Client: The site I want to cover on RaiA, a bacterial ribosome-associated translation inhibitor, poses a chemical problem. Its strands mix lysines and arginines with aromatic and aliphatic side chains, so a binder has to accommodate charge and grease side by side. My binder is a nanobody.

The target sequence is: MELRISARHFELEPEVKEYAEEKIMQLKKFFPDRKNKEEKFIDASLVLTLEKHRHRAELYLSIPGKKMFTKSETKDIYASIDEVSHKMERMIRDYLDKLNHHKKSVSKEMKRKEFVGEEEI

The starting nanobody is: QVQLVESGGGLVQAGGSLRLSCTASGYTSGINVMAWYRQAPGKERELVAAIYTDGATNYADSVKGRFTISRDNTKNTVSLQMDSLKPEDTAVYYCNAWVFYGDSGDGDDFWGQGTQVTVSS

The two are predicted to dock like this:
Amino acid sequence: MELRISARHFELEPEVKEYAEEKIMQLKKFFPDRKNKEEKFIDASLVLTLEKHRHRAELYLSIPGKKMFTKSETKDIYASIDEVSHKMERMIRDYLDKLNHHKKSVSKEMKRKEFVGEEEI
Amino acid sequence: QVQLVESGGGLVQAGGSLRLSCTASGYTSGINVMAWYRQAPGKERELVAAIYTDGATNYADSVKGRFTISRDNTKNTVSLQMDSLKPEDTAVYYCNAWVFYGDSGDGDDFWGQGTQVTVSS
């Protein structure tokens, strides 16, 4: 998983950058490297903006076949980072749950044998 | 619903410059992110640069300081100024646009057909 962090209208302090990296890179656990290269699946971009004493965090996640986005705006840059990280985690869990239920349903239906050819009578 | 058309690719000598352009049409009011990706032969597609609604930008490490992404809202156009080109920059460059509906959720993304950039030594 590659993570890029951008800051607008303020200087991003190393401590904040390290916090965001640690927090957001935890999302990697939902996409284990099981014989697939992680770089072909996962890019994350965090955009941090300061406007009028408020910190907006915008988190963009790109995975194969899916783009996800969430944002938060608070007076505390760490709180904004925390909130987008937690929201993205929920979105990832929901997405993965849908994939698992779909696979189970399709597997059961595929066992049904269906008459496709013509019988010569 | 969004159509993207790239232009500006071509053959250039190492150390030279090119400017790529991508014009969006259709449902353009909802575009949150415009980005350039590239894919070299035998390699995976990778993000080169992205520009967000409020003007924030992100770049791949390999192009920082050499490439500049910019947006012209009056023409719904995103551009990639590519300076100090290297043979390693040879690839098909794809324009990409992300459309999100609201503050969180899945988005739609759209791709151009790609434009070839070839950097000779």

Consultant: Every structure and outcome I describe is computed, and none rests on a binding measurement. Numbering runs sequentially along each chain, with no antibody scheme. In the starting model, the nanobody's CDR2 lies against the target's R4, S6, R8, S45 and V47, while CDR3 follows the target strand from K66 to K71. All mutations are in the binder, and each step is compared with the current lead, initially the starting design.

Client: Take Y52F+T53K, both in CDR2. Y52 hydrogen-bonds to the target's S45 and rests on its V47 and Y60, while T53 has no lasting contact. Is that a favourable change?

Consultant: Yes, it is predicted to be favourable, and it becomes the current lead. F52 lies against the same three target residues, and K53 makes no stable contact. The binder's N58 gains hydrogen bonds to the target's S6 and S45. The ring may be what counts at 52, with N58 taking over the hydroxyl's job, but the two mutations cannot be credited separately.

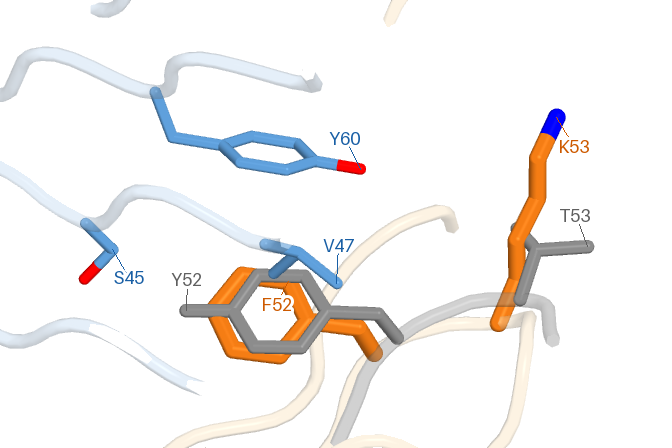
Y52F+T53K beside the target's S45, V47 and Y60, with old side chains in gray, new ones in orange and target residues in blue. In every panel, a dashed line is a polar contact in that particular model; the discussion ignores those that don't recur across predictions.

Client: In CDR3, D106 lies against the target's K66 and forms a salt bridge with it. Does D106I strengthen binding?

Consultant: Yes, predicted binding is stronger, and the mutation is carried forward. I106 still touches K66 and also reaches the target's M68 and the helix residue Y95. Those side chains, with the lysine's hydrocarbon stem, offer a greasy patch. Covering it is probably worth more than a salt bridge that competes with water.

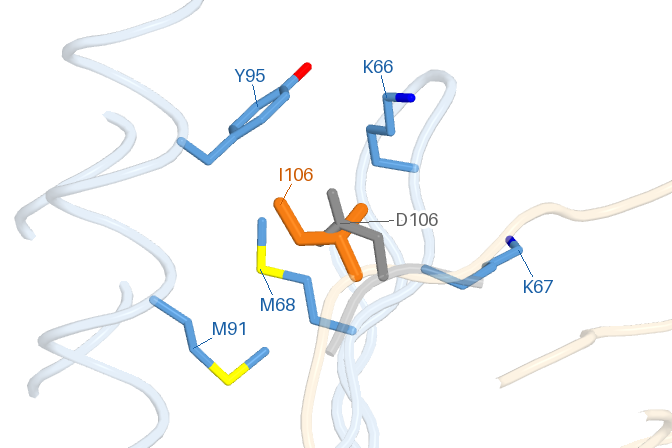
D106I with the target's K66, K67, M68, M91 and Y95.

Client: F52 sits on the target's S45, V47 and Y60, and S104 in CDR3 touches and hydrogen-bonds to the target's T70. What would you expect from F52E+S104P?

Consultant: Expect much weaker binding, so the current lead stays. The variant has no reliably modelled placement, which leaves no new contacts to read. Glutamate would put a charge on a largely nonpolar surface, and proline removes a hydroxyl while constraining the loop backbone. Either could be responsible.

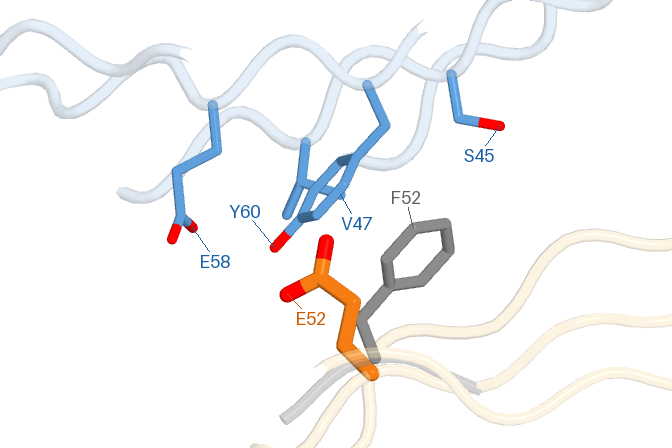
F52E, with the variant overlaid on the earlier design's pose, near the target's S45, V47, E58 and Y60.

Client: N96, at the base of CDR3, only grazes the target's K67. Any binding benefit from N96L?

Consultant: None. It is a predicted liability and is dropped. L96 grazes K67 just as lightly, so the contacts do not explain the loss. The asparagine might help support the loop's shape.

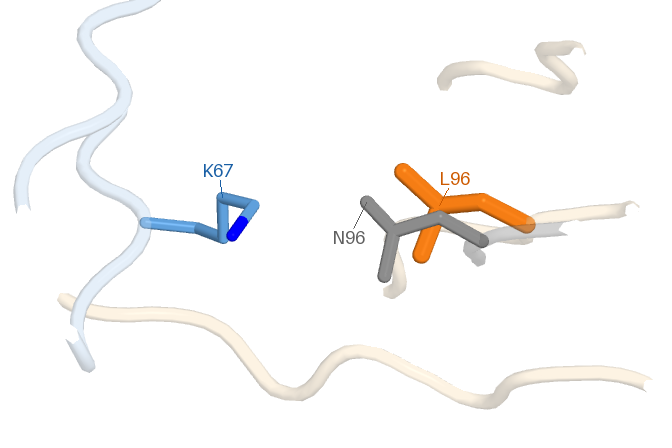
N96L near the target's K67.

Client: Two CDR3 aspartates lie against target lysines and form salt bridges with them, D103 with K71 and D109 with K67. Does D103S+D109T make the binder stickier?

Consultant: No, the model makes it less sticky, and both aspartates stay. S103 touches K71 and shares a backbone hydrogen bond with it, and T109 touches K67, but both salt bridges are gone. Unlike D106I, these mutations give up charge pairing without reaching any new target residue. That likely explains the loss, though I cannot say which bridge matters more.

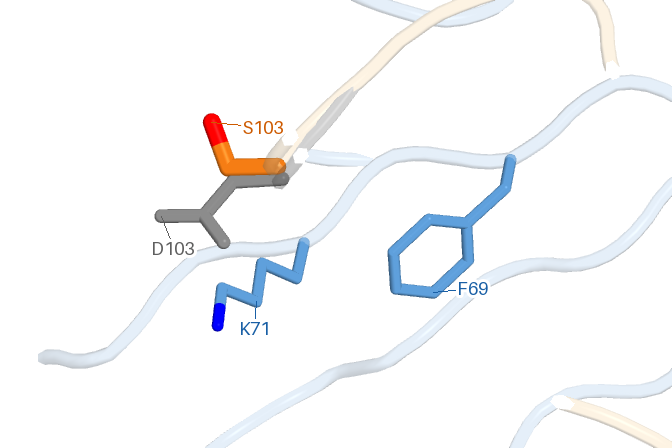
D103S with the target's F69 and K71.

Client: D54 in CDR2 makes a backbone hydrogen bond to the target's R8 and a salt bridge to its R56, but sits near its like-charged E58. How would you categorise D54N?

Consultant: Affinity-neutral in the prediction, so the current lead is unchanged. N54 keeps the backbone bond to R8 and hydrogen-bonds to the target's T49 and E58. Losing the attraction to R56 seems to be offset by turning a repulsion into a hydrogen bond.

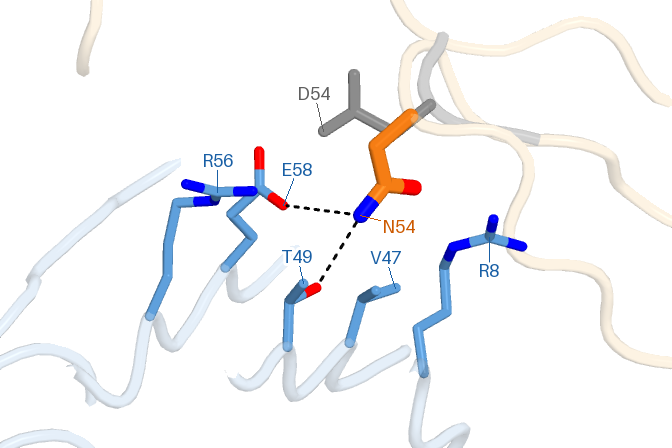
D54N among the target's R8, V47, T49, R56 and E58.

Client: Back in CDR3, G102 just brushes the target's F69, and S104 has its contact and hydrogen bond with the target's T70. Is G102T+S104T favourable?

Consultant: Yes, the predicted gain is large, and this becomes the current lead. T102 has no persistent target contact, while T104 nestles against F69, T70 and K71 without the old hydrogen bond. Elsewhere, the binder's W98 reaches the target's L61, I106 reaches the target's M91, and D108 forms a salt bridge with the target's K66. D103 no longer lies against K71 but keeps its salt bridge.

Threonine is branched near the backbone and favours extended conformations, so the pair may settle the loop along the target strand. Neither mutation appears alone, so they share the credit.

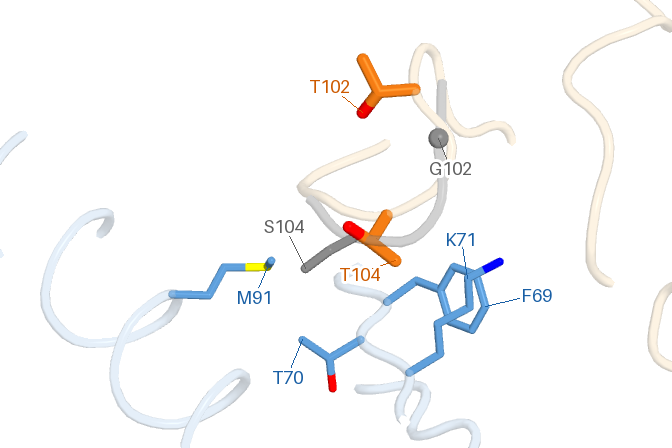
G102T+S104T with the target's F69, T70, K71 and M91.

Client: In this new lead, D54 still bonds to the target's R8 through its backbone, pairs with R56 and sits near E58. Does D54N strengthen binding here?

Consultant: No, predicted binding stays about the same, and D54 is retained. N54 again holds the R8 bond and adds hydrogen bonds to T49 and E58. The exchange looks even in both backgrounds.

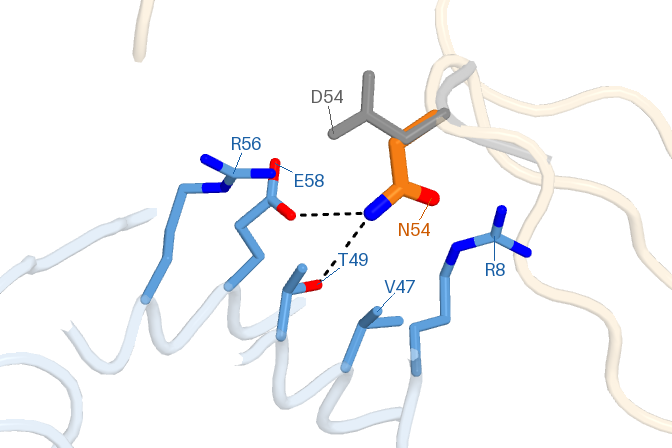
D54N in the updated lead, with the target's R8, V47, T49, R56 and E58.

Client: F52 covers the target's S45, V47 and Y60, and F100 in CDR3 lies against the target's Y60, K67, M68 and F69. What should I expect from F52H+F100A?

Consultant: Expect far weaker binding, and the pair is set aside. The model cannot place this variant with confidence. Histidine is smaller and more polar than phenylalanine, and alanine removes the ring altogether. The nonpolar cover around Y60 probably suffers, although the damage cannot be divided between them.

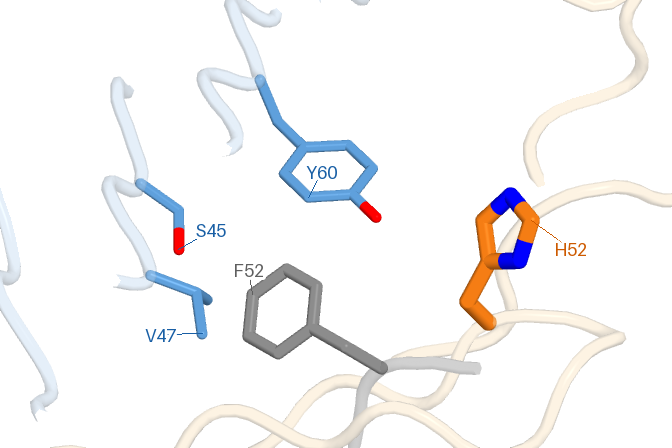
F52H beside the target's S45, V47 and Y60.

Client: The binder's Y59, at the end of CDR2, makes only glancing contact with the target's R4. Any benefit from Y59V?

Consultant: No predicted benefit and no harm, so Y59 stays. V59 has no regular contact with the target. The position is peripheral, and the ring apparently contributes little to the interface.

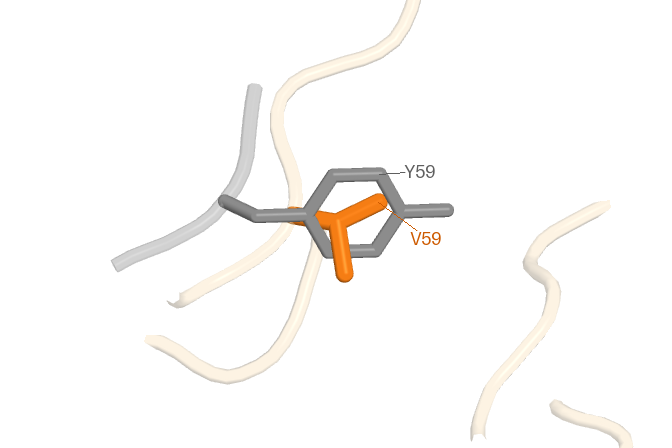
Y59V, with no target residue near enough to be drawn.

Client: T104 sits against the target's F69, T70 and K71. Does T104W make the binder stickier?

Consultant: No, it is predicted to be less sticky, and threonine remains. W104 keeps F69 and T70 and reaches the target's M91, but loses K71. The bulky ring may fit the strand less neatly than a compact side chain, so added hydrophobic surface is not enough in itself.

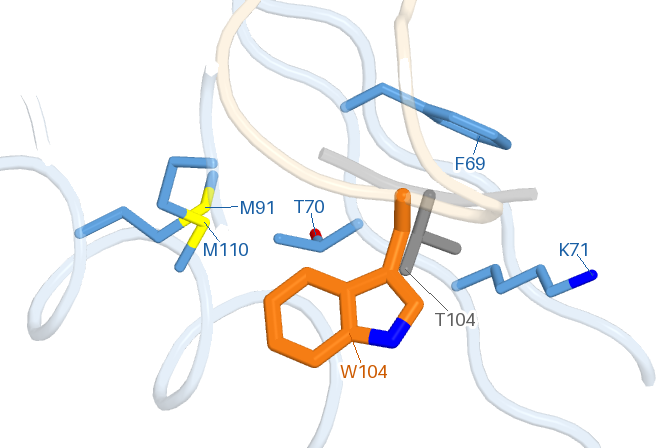
T104W with the target's F69, T70, K71, M91 and M110.

Client: N32 in CDR1 rests on the target's Y60 and hydrogen-bonds to it. Which category does N32D fall into?

Consultant: Affinity-reducing, by prediction, so it is not kept. D32 makes the same contacts with Y60, while the binder's T104 loses touch with the target's K71. That explains little directly. One possibility is the cost of partly burying a carboxylate beside an aromatic ring with no salt bridge to compensate.

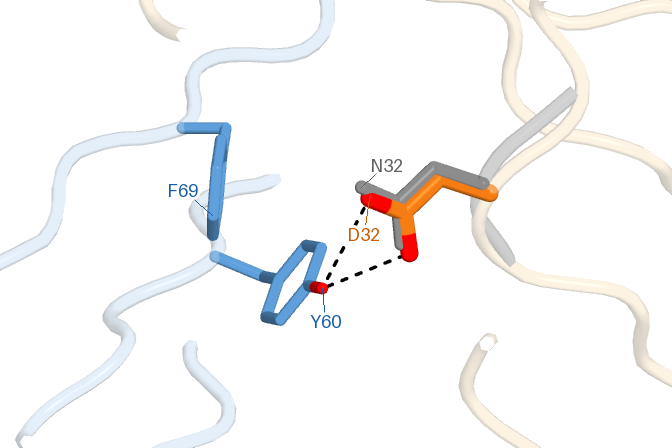
N32D near the target's Y60 and F69.

Client: N32 has that hold on Y60, and the binder's W98 in CDR3 spans the target's Y60, L61, S62 and K67. Is N32W+W98P favourable?

Consultant: No, it is strongly unfavourable in the model, and the current lead stands. W32 leaves Y60 for the target's F69, and P98 touches only Y60 and K67. The binder's T104 loses F69 and K71, and its D108 loses the bridge to K66. There are gains, with the binder's Y37 hydrogen-bonding to the target's S62, E44 touching K40 and D103 touching K71, but they evidently do not compensate. Removing a broad ring and adding a proline may distort CDR3, though W32 could contribute too.

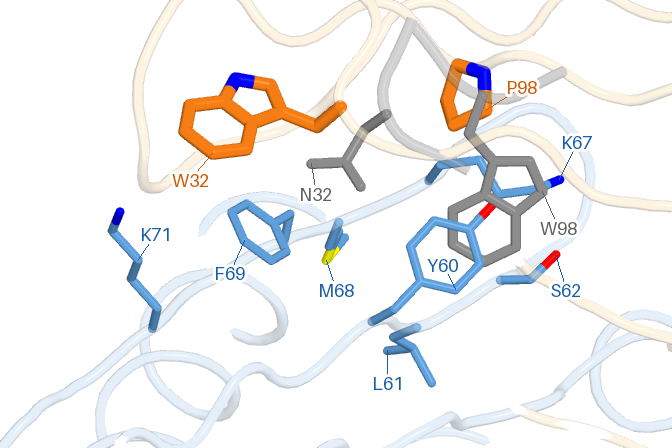
N32W+W98P with the target's Y60, L61, S62, K67, M68, F69 and K71.

Client: A56 in CDR2 tucks against the target's R8 and V47, and I106 against the target's K66, M68, M91 and Y95. Does A56S+I106E strengthen binding?

Consultant: No, predicted binding gets much weaker, and neither mutation is adopted. S56 only skims R8 and V47. E106 still touches K66 and forms salt bridges with the target's K66 and K98, but abandons M68, M91 and Y95. The binder's D54 also gains a bridge to R8, and its E44 a contact with K40. The extra charge pairs apparently cannot replace the nonpolar contact. That agrees with D106I, although A56S may share the blame.

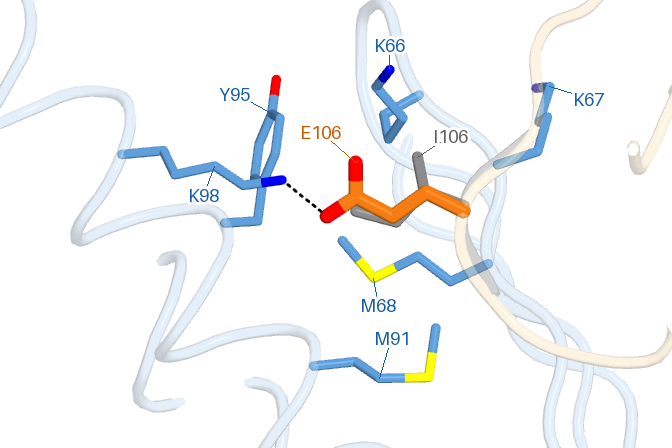
I106E with the target's K66, K67, M68, M91, Y95 and K98.

Client: F52 lies on the target's S45, V47 and Y60, and D54 engages the target's R8 and R56 close to E58. What would you expect from F52G+D54E?

Consultant: Expect a large drop in binding, leaving the current lead in place. E54 preserves the R8 backbone bond and the R56 bridge, but G52 holds no consistent contact. The binder's T57 loses its backbone hydrogen bond to the target's S6, and N58 loses its bonds to S6 and S45. The missing ring is the likelier cause, perhaps by unseating this part of CDR2, but the pairing prevents certainty.

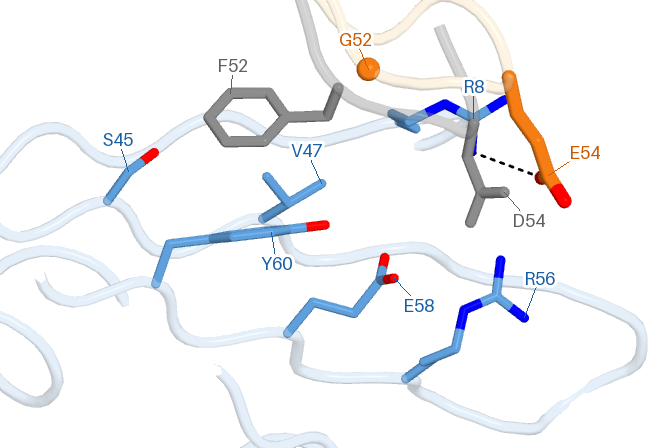
F52G+D54E with the target's R8, S45, V47, R56, E58 and Y60.

Client: Which design comes out best overall?

Consultant: The one carrying Y52F+T53K+G102T+S104T+D106I. Its predicted binding is far better than the starting design's, and its interface is modelled with confidence.

Its sequence is: QVQLVESGGGLVQAGGSLRLSCTASGYTSGINVMAWYRQAPGKERELVAAIFKDGATNYADSVKGRFTISRDNTKNTVSLQMDSLKPEDTAVYYCNAWVFYTDTGIGDDFWGQGTQVTVSS

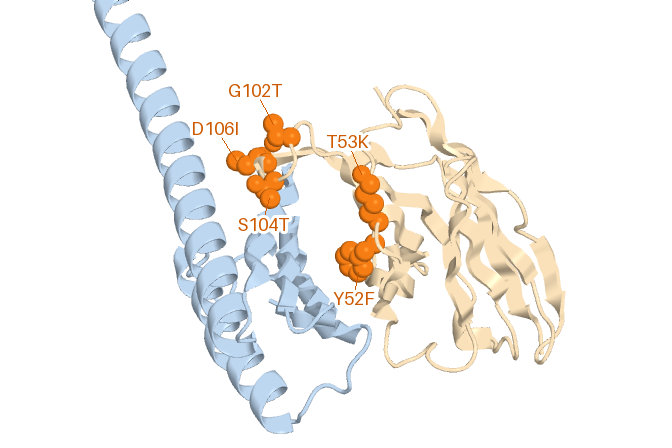
The whole final complex, with the target in pale blue, the binder in pale orange and side chains that differ from the start as orange spheres.

Client: So what does this target want from a binder?

Consultant: The predictions favour aromatic side chains around the target's Y60, supplied by the binder's F52, W98 and F100, with neutral N32 alongside. Every variant that replaces one of those rings fares far worse, though always with a second mutation present. They also favour a hydrophobic residue at binder position 106 for the target's M68, M91 and Y95, and compact threonine at 104, which helps together with T102.

Charge appears useful where binder D103, D108 and D109 meet the target's K71, K66 and K67. Backbone hydrogen bonds to the target's S6, R8, K67 and F69 hold the two loops along its strands. Binder position 54 accepts aspartate or asparagine, and 59 tolerates valine.

The predictions argue against acids at binder positions 32 and 106, leucine at 96, tryptophan at 104, and removing the 103 and 109 charges together. Prolines in CDR3 and small or polar residues at 52 also look risky, on the evidence of paired mutations.